The starting design is an 88-residue minibinder that lays two helices against its target, a MerR family transcriptional regulator from Cyanophyceae.

Target sequence: MPKLLQIGELAKQAGLSIRTLRYYDEIGLLMPSHRTEAEYRLYSEADIARLQQILSLPQLGFALKEIRQCLENPDFSLGNVINLHLARLQEQMAV

Starting design: DILEEIADIYIERVEGIMARFPNKKLAKRAAKKIKRKIKKILKKYKKKGKTDPLDFAKDVLIMILKELKKFMLAIFRGDIEDFFNDDQ

The predicted pose of the binder on its target:
Amino acid sequence: MPKLLQIGELAKQAGLSIRTLRYYDEIGLLMPSHRTEAEYRLYSEADIARLQQILSLPQLGFALKEIRQCLENPDFSLGNVINLHLARLQEQMAV
Amino acid sequence: DILEEIADIYIERVEGIMARFPNKKLAKRAAKKIKRKIKKILKKYKKKGKTDPLDFAKDVLIMILKELKKFMLAIFRGDIEDFFNDDQ
Repeated sequence: MPKLLQIGELAKQAGLSIRTLRYYDEIGLLMPSHRTEAEYRLYSEADIARLQQILSLPQLGFALKEIRQCLENPDFSLGNVINLHLARLQEQMAV
Repeated sequence: DILEEIADIYIERVEGIMARFPNKKLAKRAAKKIKRKIKKILKKYKKKGKTDPLDFAKDVLIMILKELKKFMLAIFRGDIEDFFNDDQ
């Protein structure tokens, strides 16, 4: 049985407010994979991996477009996203 | 040394990312592990005479994102000691 976290548990572990996670759900950035019968949000391992990317990629210098490509294409390899990021940085340095 | 400057930038960024986590002892240990791996990659580059800053940044970014994913999932699963026992 896969382990699922409610929004409060995820917020606590990730160091986020519940309001931030609700906002991510409202704008479609991170939608919980499941809900309880009472409509409580339940987050899977895949949701948590996606949250890690949302939180880390901006601090590592990735542009929003690069982050979106990573998040929207789960089969898109991490190396491909990094190559696009580095190609963009190299192009900016050449100008 | 440009590779050393790049390494310092990513170390600072990792420390910033890890500062978010409420378990400060685990976060500090995880940041230290990732810093050690950055320095190991730098040492390999210096030993082999490799100087390409984009190749170095790529190797470092791949490792950082892989380790951050492992850390987050280990916290979720309760398997945090497996994260720290993997030095490879």

The binder's third helix makes most of the contacts, running from the target's Leu86 and Ile82, past Leu60 and Gln52, to Glu45 and Lys3. Its first helix lies alongside, with Arg13, Ile17 and Arg20 facing the target. Every structure and binding effect described here is computed, not measured. Swaps are always in the binder, and each variant is compared with the baseline, the best design up to that point.

Is the variant with lysine in place of Gly16 predicted to bind more strongly?

Result: No, about as well. Glycine only grazes the target's Gln59, and the much longer lysine does no more. The extra length finds no partner, and the starting design remains the baseline.

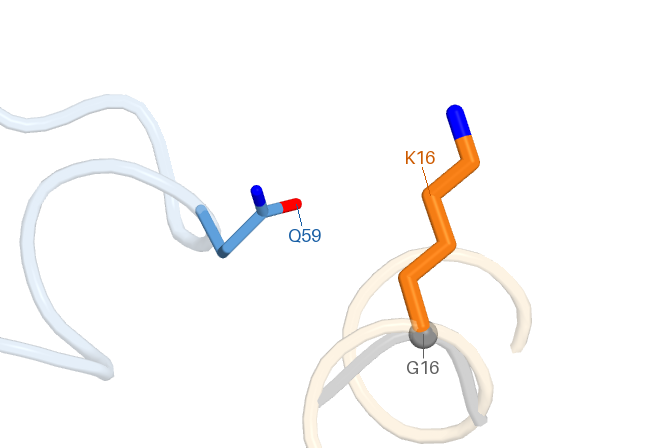
Lysine in place of Gly16 near the target's Gln59, with the old residue gray, the new one orange and the target blue. These views use one predicted model apiece and draw its polar contacts as dashes; the text goes by what most predictions agree on, which may be fewer bonds.

A quick check on lysine in place of Ile2, glutamate in place of Ile62 and leucine in place of Lys69: predicted gain, loss or wash?

Result: Gain, and all three swaps enter the baseline. Position 2 stays clear of the target, position 62 still rests on the target's Ile82, and position 69 on its Ala49. Leucine may suit that small nonpolar neighbor better than lysine does, but the partners are unchanged and no single swap can take the credit.

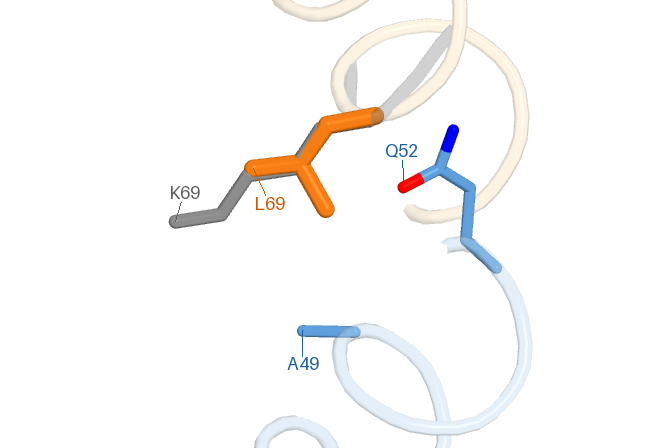
Leucine in place of Lys69, with the target's Ala49 and Gln52.

What happens to predicted affinity with leucine in place of Arg13?

Result: It falls sharply, and the binder can no longer be placed reliably. Arginine lies against the target's Gln59 and Leu60 and hydrogen-bonds to the Leu60 backbone. A leucine side chain cannot make that bond, which probably helps hold the first helix in position. Arg13 stays.

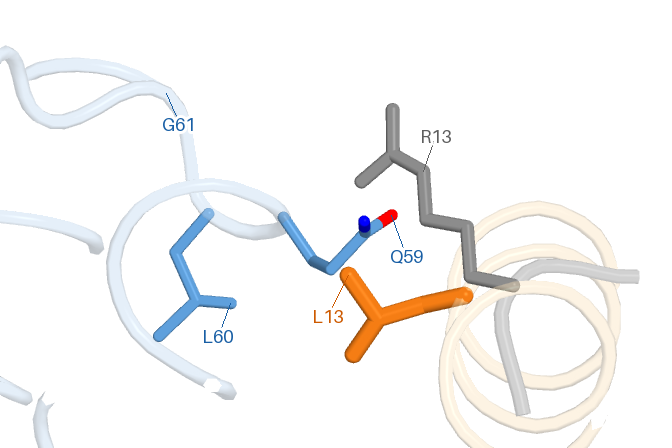
Leucine in place of Arg13, with the target's Gln59, Leu60 and Gly61.

Is a stronger binder expected with tyrosine in place of Ile17, glycine in place of Leu54 and threonine in place of Ile75?

Result: No, it comes out about level, so the baseline stands. Tyrosine keeps the target's Ser56 and Gln59 but trades Leu60 for Leu55. The smaller glycine and threonine loosen their hold on the target's Gln90 and Gln13, respectively. Elsewhere, the binder's Phe21 picks up the target's Ala14 as Arg20 leaves it, and Ala57 settles onto the target's Leu86. Gains and losses may cancel.

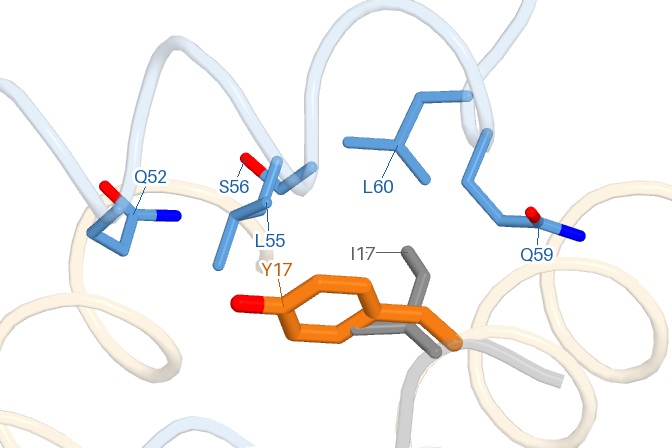
Tyrosine in place of Ile17, with the target's Leu55, Ser56, Gln59 and Leu60.

Gain, loss or wash in the prediction for asparagine in place of Arg20, glutamine in place of Leu54 and phenylalanine in place of Ala57?

Result: A large loss, and none is kept. Arginine spans the target's Ala14, Gly15, Leu16 and Leu55, whereas the short asparagine only skims the surface. Glutamine retains the contact with the target's Gln90, and phenylalanine reaches its His85, Leu86 and Leu89. Added contact is thus no guarantee of a better fit, though the responsible swap cannot be singled out.

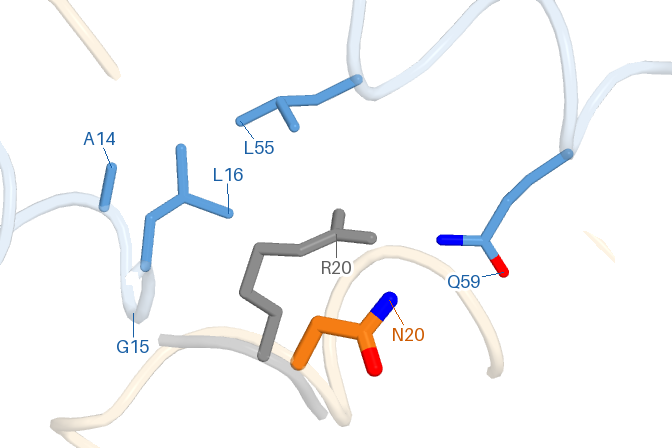
Asparagine in place of Arg20, with the target's Ala14, Gly15, Leu16, Leu55 and Gln59.

How does predicted affinity respond to phenylalanine in place of Tyr10, alanine in place of Phe21 and aspartate in place of Glu62?

Result: It drops steeply, with no trustworthy binding arrangement, and the baseline is unchanged. Tyr10 only brushes the target's Leu60, Phe21 brushes its Gln13 and Ala14, and Glu62 rests on its Ile82. Such modest contacts hardly explain the drop. Losing an aromatic ring or putting aspartate in a helix could unsettle the binder itself.

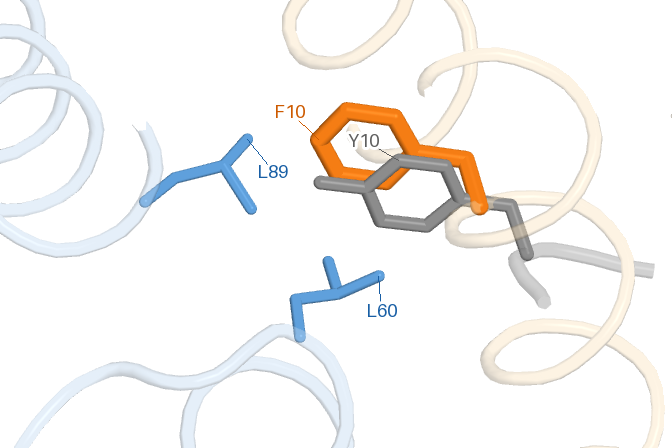
Phenylalanine in place of Tyr10, with the target's Leu60 and Leu89.

Does glutamine in place of Ile75 make a stronger predicted binder?

Result: No, it binds about as well in the model. Isoleucine sits against the target's Gln13, while glutamine makes only glancing contact. Close nonpolar packing seems dispensable here, but the swap brings no benefit and is left behind.

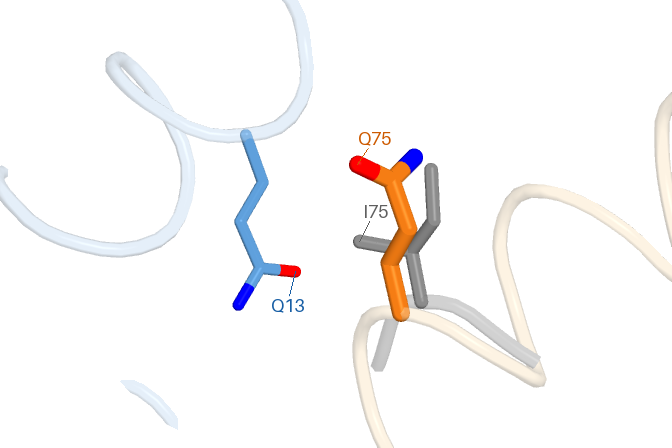
Glutamine in place of Ile75, beside the target's Gln13.

And histidine in place of Ile75: predicted gain, loss or wash?

Result: Loss, so isoleucine stays. Histidine keeps the contact with the target's Gln13, while the binder's Pro22 gains the target's Gly15 and Arg20 loses Ala14. Since glutamine is tolerated, polarity alone is an unlikely cause. The rigid ring may fit less comfortably.

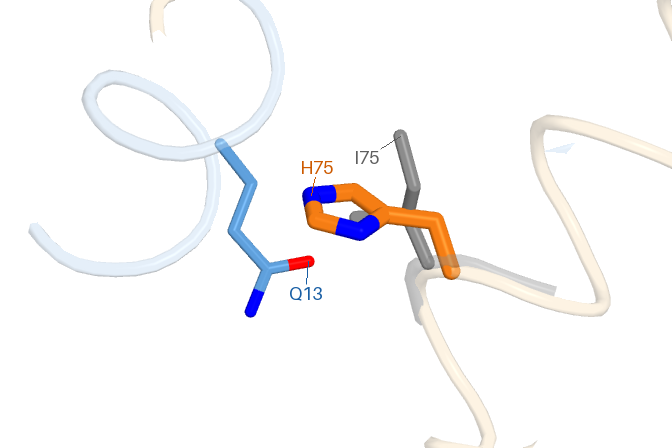
Histidine in place of Ile75, beside the target's Gln13.

What happens to computed affinity with glutamate in place of Leu73?

Result: It falls, and the swap is dropped. Leucine leans on the target's Ile48, whereas glutamate finds no lasting partner. The binder's Arg20 also slips off the target's Gly15. The likely costs are a lost nonpolar contact and a negative charge brought near the target's Glu45.

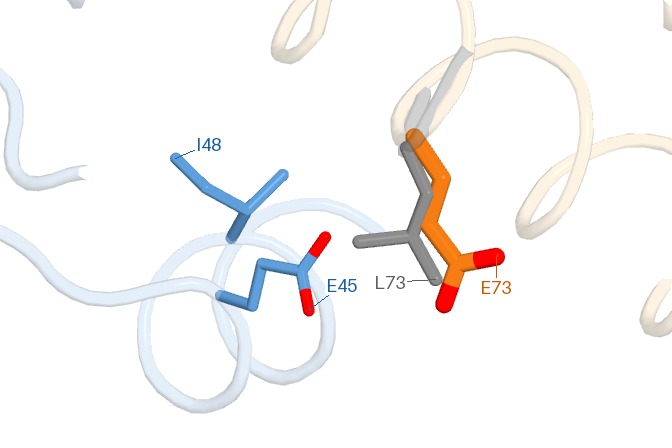
Glutamate in place of Leu73, with the target's Glu45 and Ile48.

Is the variant with glutamine in place of Glu62 expected to bind more tightly?

Result: No, about the same, and Glu62 stays. These similarly shaped side chains both lie against the target's Ile82, so the negative charge appears unnecessary. The binder's Arg20 lets go of the target's Ala14 and Gly15 without evident cost.

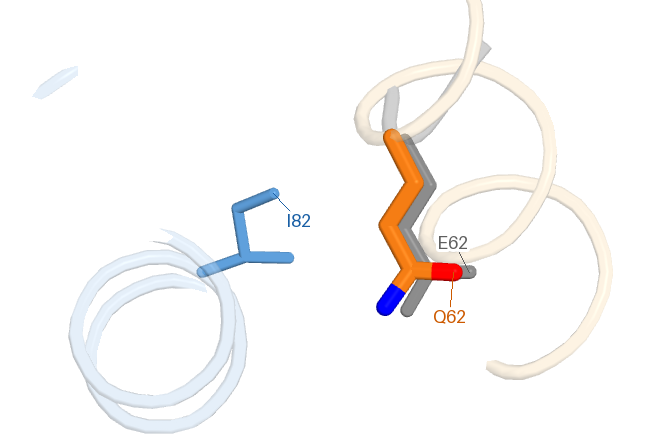
Glutamine in place of Glu62, beside the target's Ile82.

Does lysine in place of Phe76 bring a predicted gain, a loss or a wash?

Result: A large loss, leaving the binder's placement uncertain. Phenylalanine nestles among the target's Lys3, Leu5, Glu45 and Ile48, and its backbone hydrogen-bonds to Lys3. A flexible, charged lysine probably cannot replace the broad ring against that partly nonpolar patch, even with Glu45 close by. Phe76 stays.

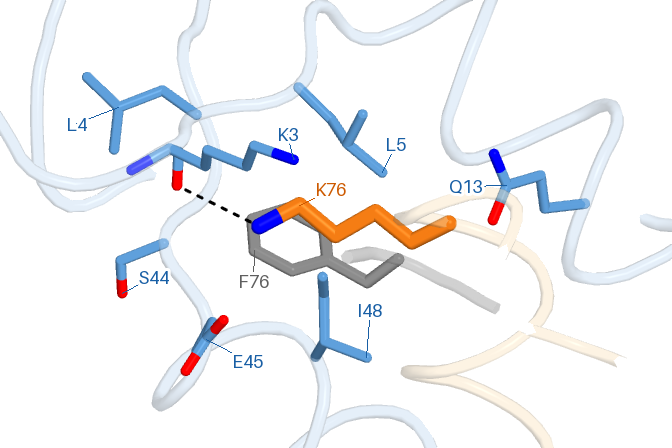
Lysine in place of Phe76, with the target's Lys3, Leu5, Glu45 and Ile48.

Where does predicted affinity go with arginine in place of Met72?

Result: It rises, and this variant becomes the baseline. Like methionine, arginine lies along the target's Ile48 and Gln52, but it also reaches Ala14 and hydrogen-bonds to Gln52. A long stem with a polar tip seems to suit this mixed surface. Nearby, the binder's Pro22 gains the target's Gln13 and Gly15, while Arg20 gives up Ala14, Gly15 and Leu55.

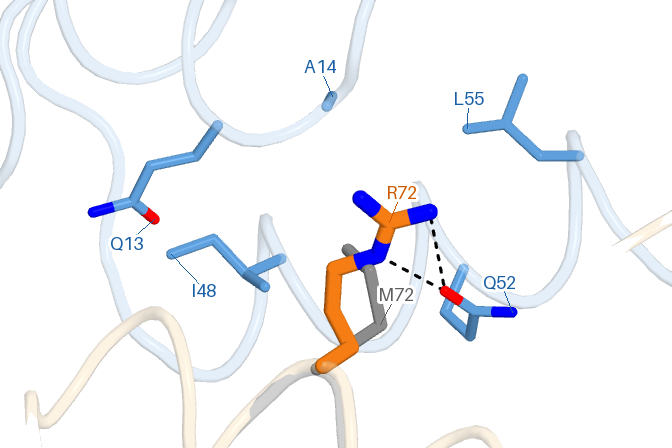
Arginine in place of Met72, with the target's Ala14, Ile48 and Gln52.

Is the variant with aspartate in place of Asn23 a stronger binder in the model?

Result: No, it does about as well and is not adopted. Neither residue makes a lasting contact from this loop position, so the new charge presumably faces solvent.

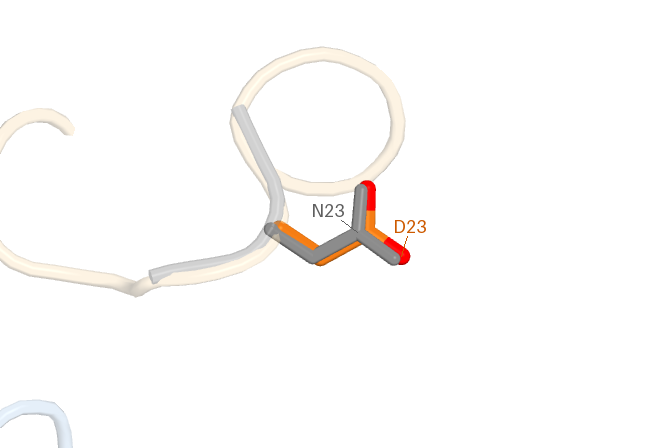
Aspartate in place of Asn23, with no target residue close enough to show.

A quick check on leucine in place of Ala57: computed gain, loss or wash?

Result: Gain, and Leu57 joins the baseline. Alanine scarcely reaches the target's Leu86, while leucine fits against it, plausibly burying more nonpolar surface. The binder's Tyr10 also settles on the target's Leu60 and hydrogen-bonds to its backbone, while the binder's Leu61 loses contact with that residue. Part of the benefit may come from this rearrangement.

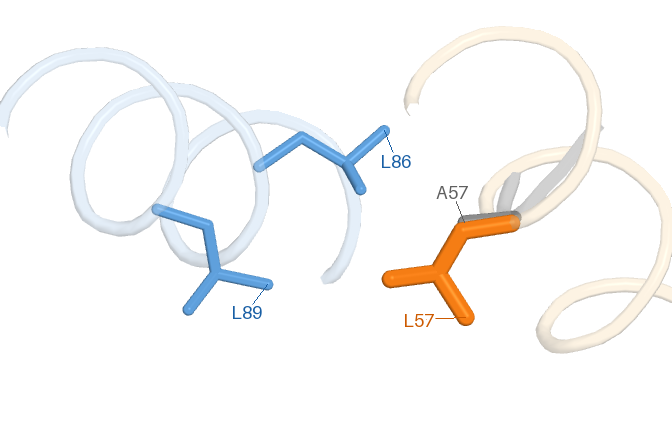
Leucine in place of Ala57, with the target's Leu86 and Leu89.

What happens to predicted affinity with lysine in place of Arg20, tyrosine in place of Leu57 and lysine in place of Ile75?

Result: It falls a long way, and all three are discarded. Both lysines touch the target only lightly, where Arg20 rested on its Gln59 and Ile75 on its Gln13. Tyrosine extends from the target's Leu86 to Leu89, but the binder's Tyr10 loses its hydrogen bond and Arg72 loses the target's Ala14. This echoes the variant carrying Phe57 and suggests that a ring is too bulky there, though both variants also change positions elsewhere, including 20.

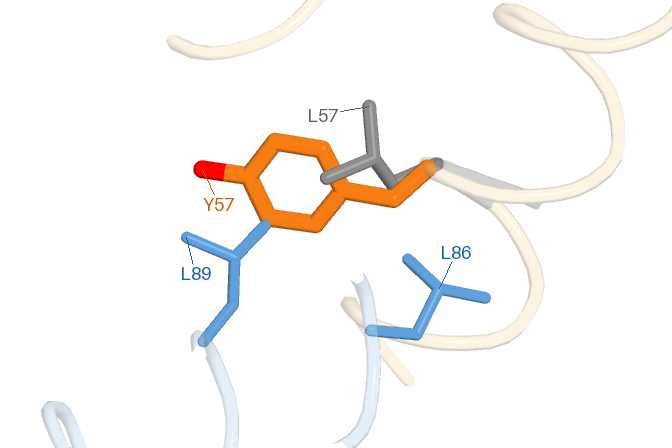
Tyrosine in place of Leu57, with the target's Leu86 and Leu89.

Does isoleucine in place of Arg72 give stronger predicted binding?

Result: No, weaker, so Arg72 stays. Isoleucine still meets the target's Ile48 and Gln52 but loses Ala14 and the hydrogen bond to Gln52. The binder's Pro22 also leaves the target's Gly15. As with methionine, nonpolar packing alone seems to offer less than arginine's reach and polar tip.

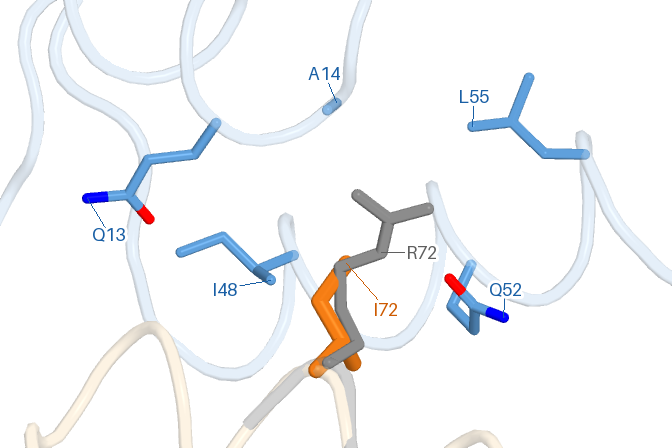
Isoleucine in place of Arg72, with the target's Ala14, Ile48 and Gln52.

Gain, loss or wash in the prediction for methionine in place of Arg20?

Result: Wash, and the baseline stands. Arginine rests on the target's Gln59, while methionine skims Ala14, Gly15, Leu55 and Gln59. Neither the charge nor firm packing appears essential in this setting, a reason for caution in blaming position 20 for the earlier combined losses.

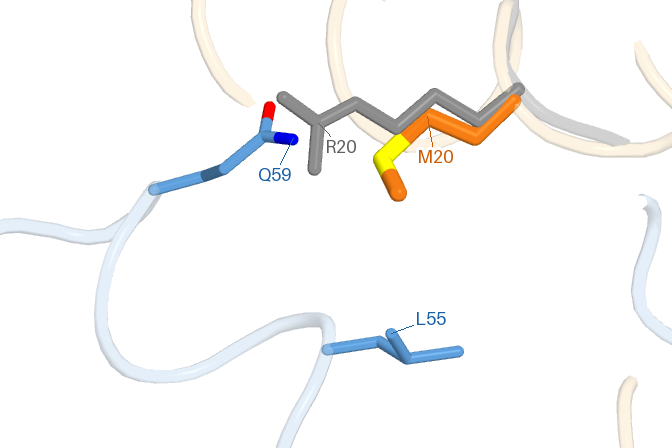
Methionine in place of Arg20, with the target's Leu55 and Gln59.

What does valine in place of Leu61 do to expected affinity?

Result: It falls sharply, and Leu61 stays. Valine still meets the target's Phe62 and Ile82, and the binder's Leu54 and Leu57 even gain the target's Met93 and Leu89, respectively. The contacts do not explain the loss. Valine is shorter and less suited to a helix, so it may fill this site poorly.

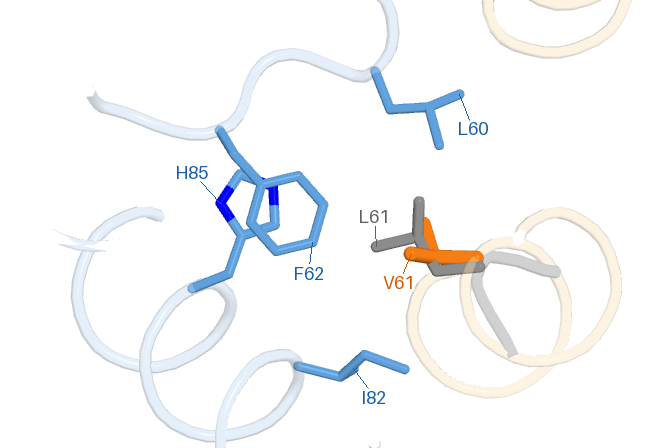
Valine in place of Leu61, with the target's Leu60, Phe62, Ile82 and His85.

The best design overall carries Lys2, Leu57, Glu62, Leu69 and Arg72. It is predicted to bind far better than the starting design, with a confidently modelled interface.

Final design: DKLEEIADIYIERVEGIMARFPNKKLAKRAAKKIKRKIKKILKKYKKKGKTDPLDFLKDVLEMILKELLKFRLAIFRGDIEDFFNDDQ

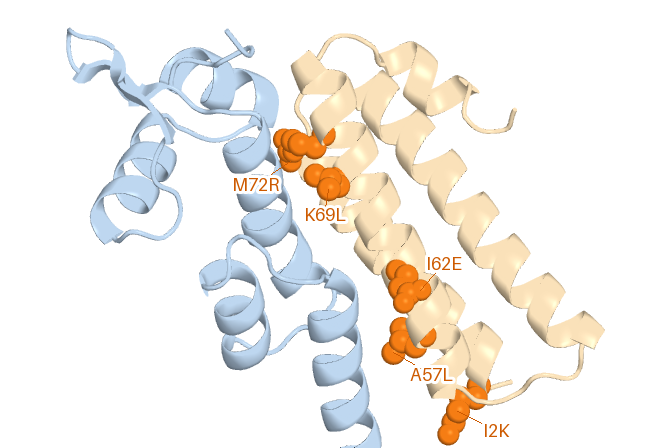
The final complex, with the target pale blue, the binder pale orange and side chains that differ from the start as orange spheres.

For this target, the predictions favor a helix with well-fitted nonpolar side chains. Binder positions 57 and 61 do best with leucine, against the target's Leu86 and its Phe62 and Ile82, respectively. Leu73 and the ring of Phe76 cover the region around the target's Glu45 and Ile48. The binder's Ile64, Leu65 and Leu68, and the salt bridge from Arg77 to the target's Glu45, also line the interface, though none is varied here.

The predictions also favor long side chains that both pack and hydrogen-bond: Arg13 to the backbone of the target's Leu60, where Tyr10 joins it, and Arg72 to the target's Gln52. Binder positions 16, 20, 23, 62 and 75 each tolerate some change. The predictions argue against leucine at 13, valine at 61, isoleucine at 72, glutamate at 73, histidine at 75 and lysine at 76, and more tentatively against an aromatic ring at 57.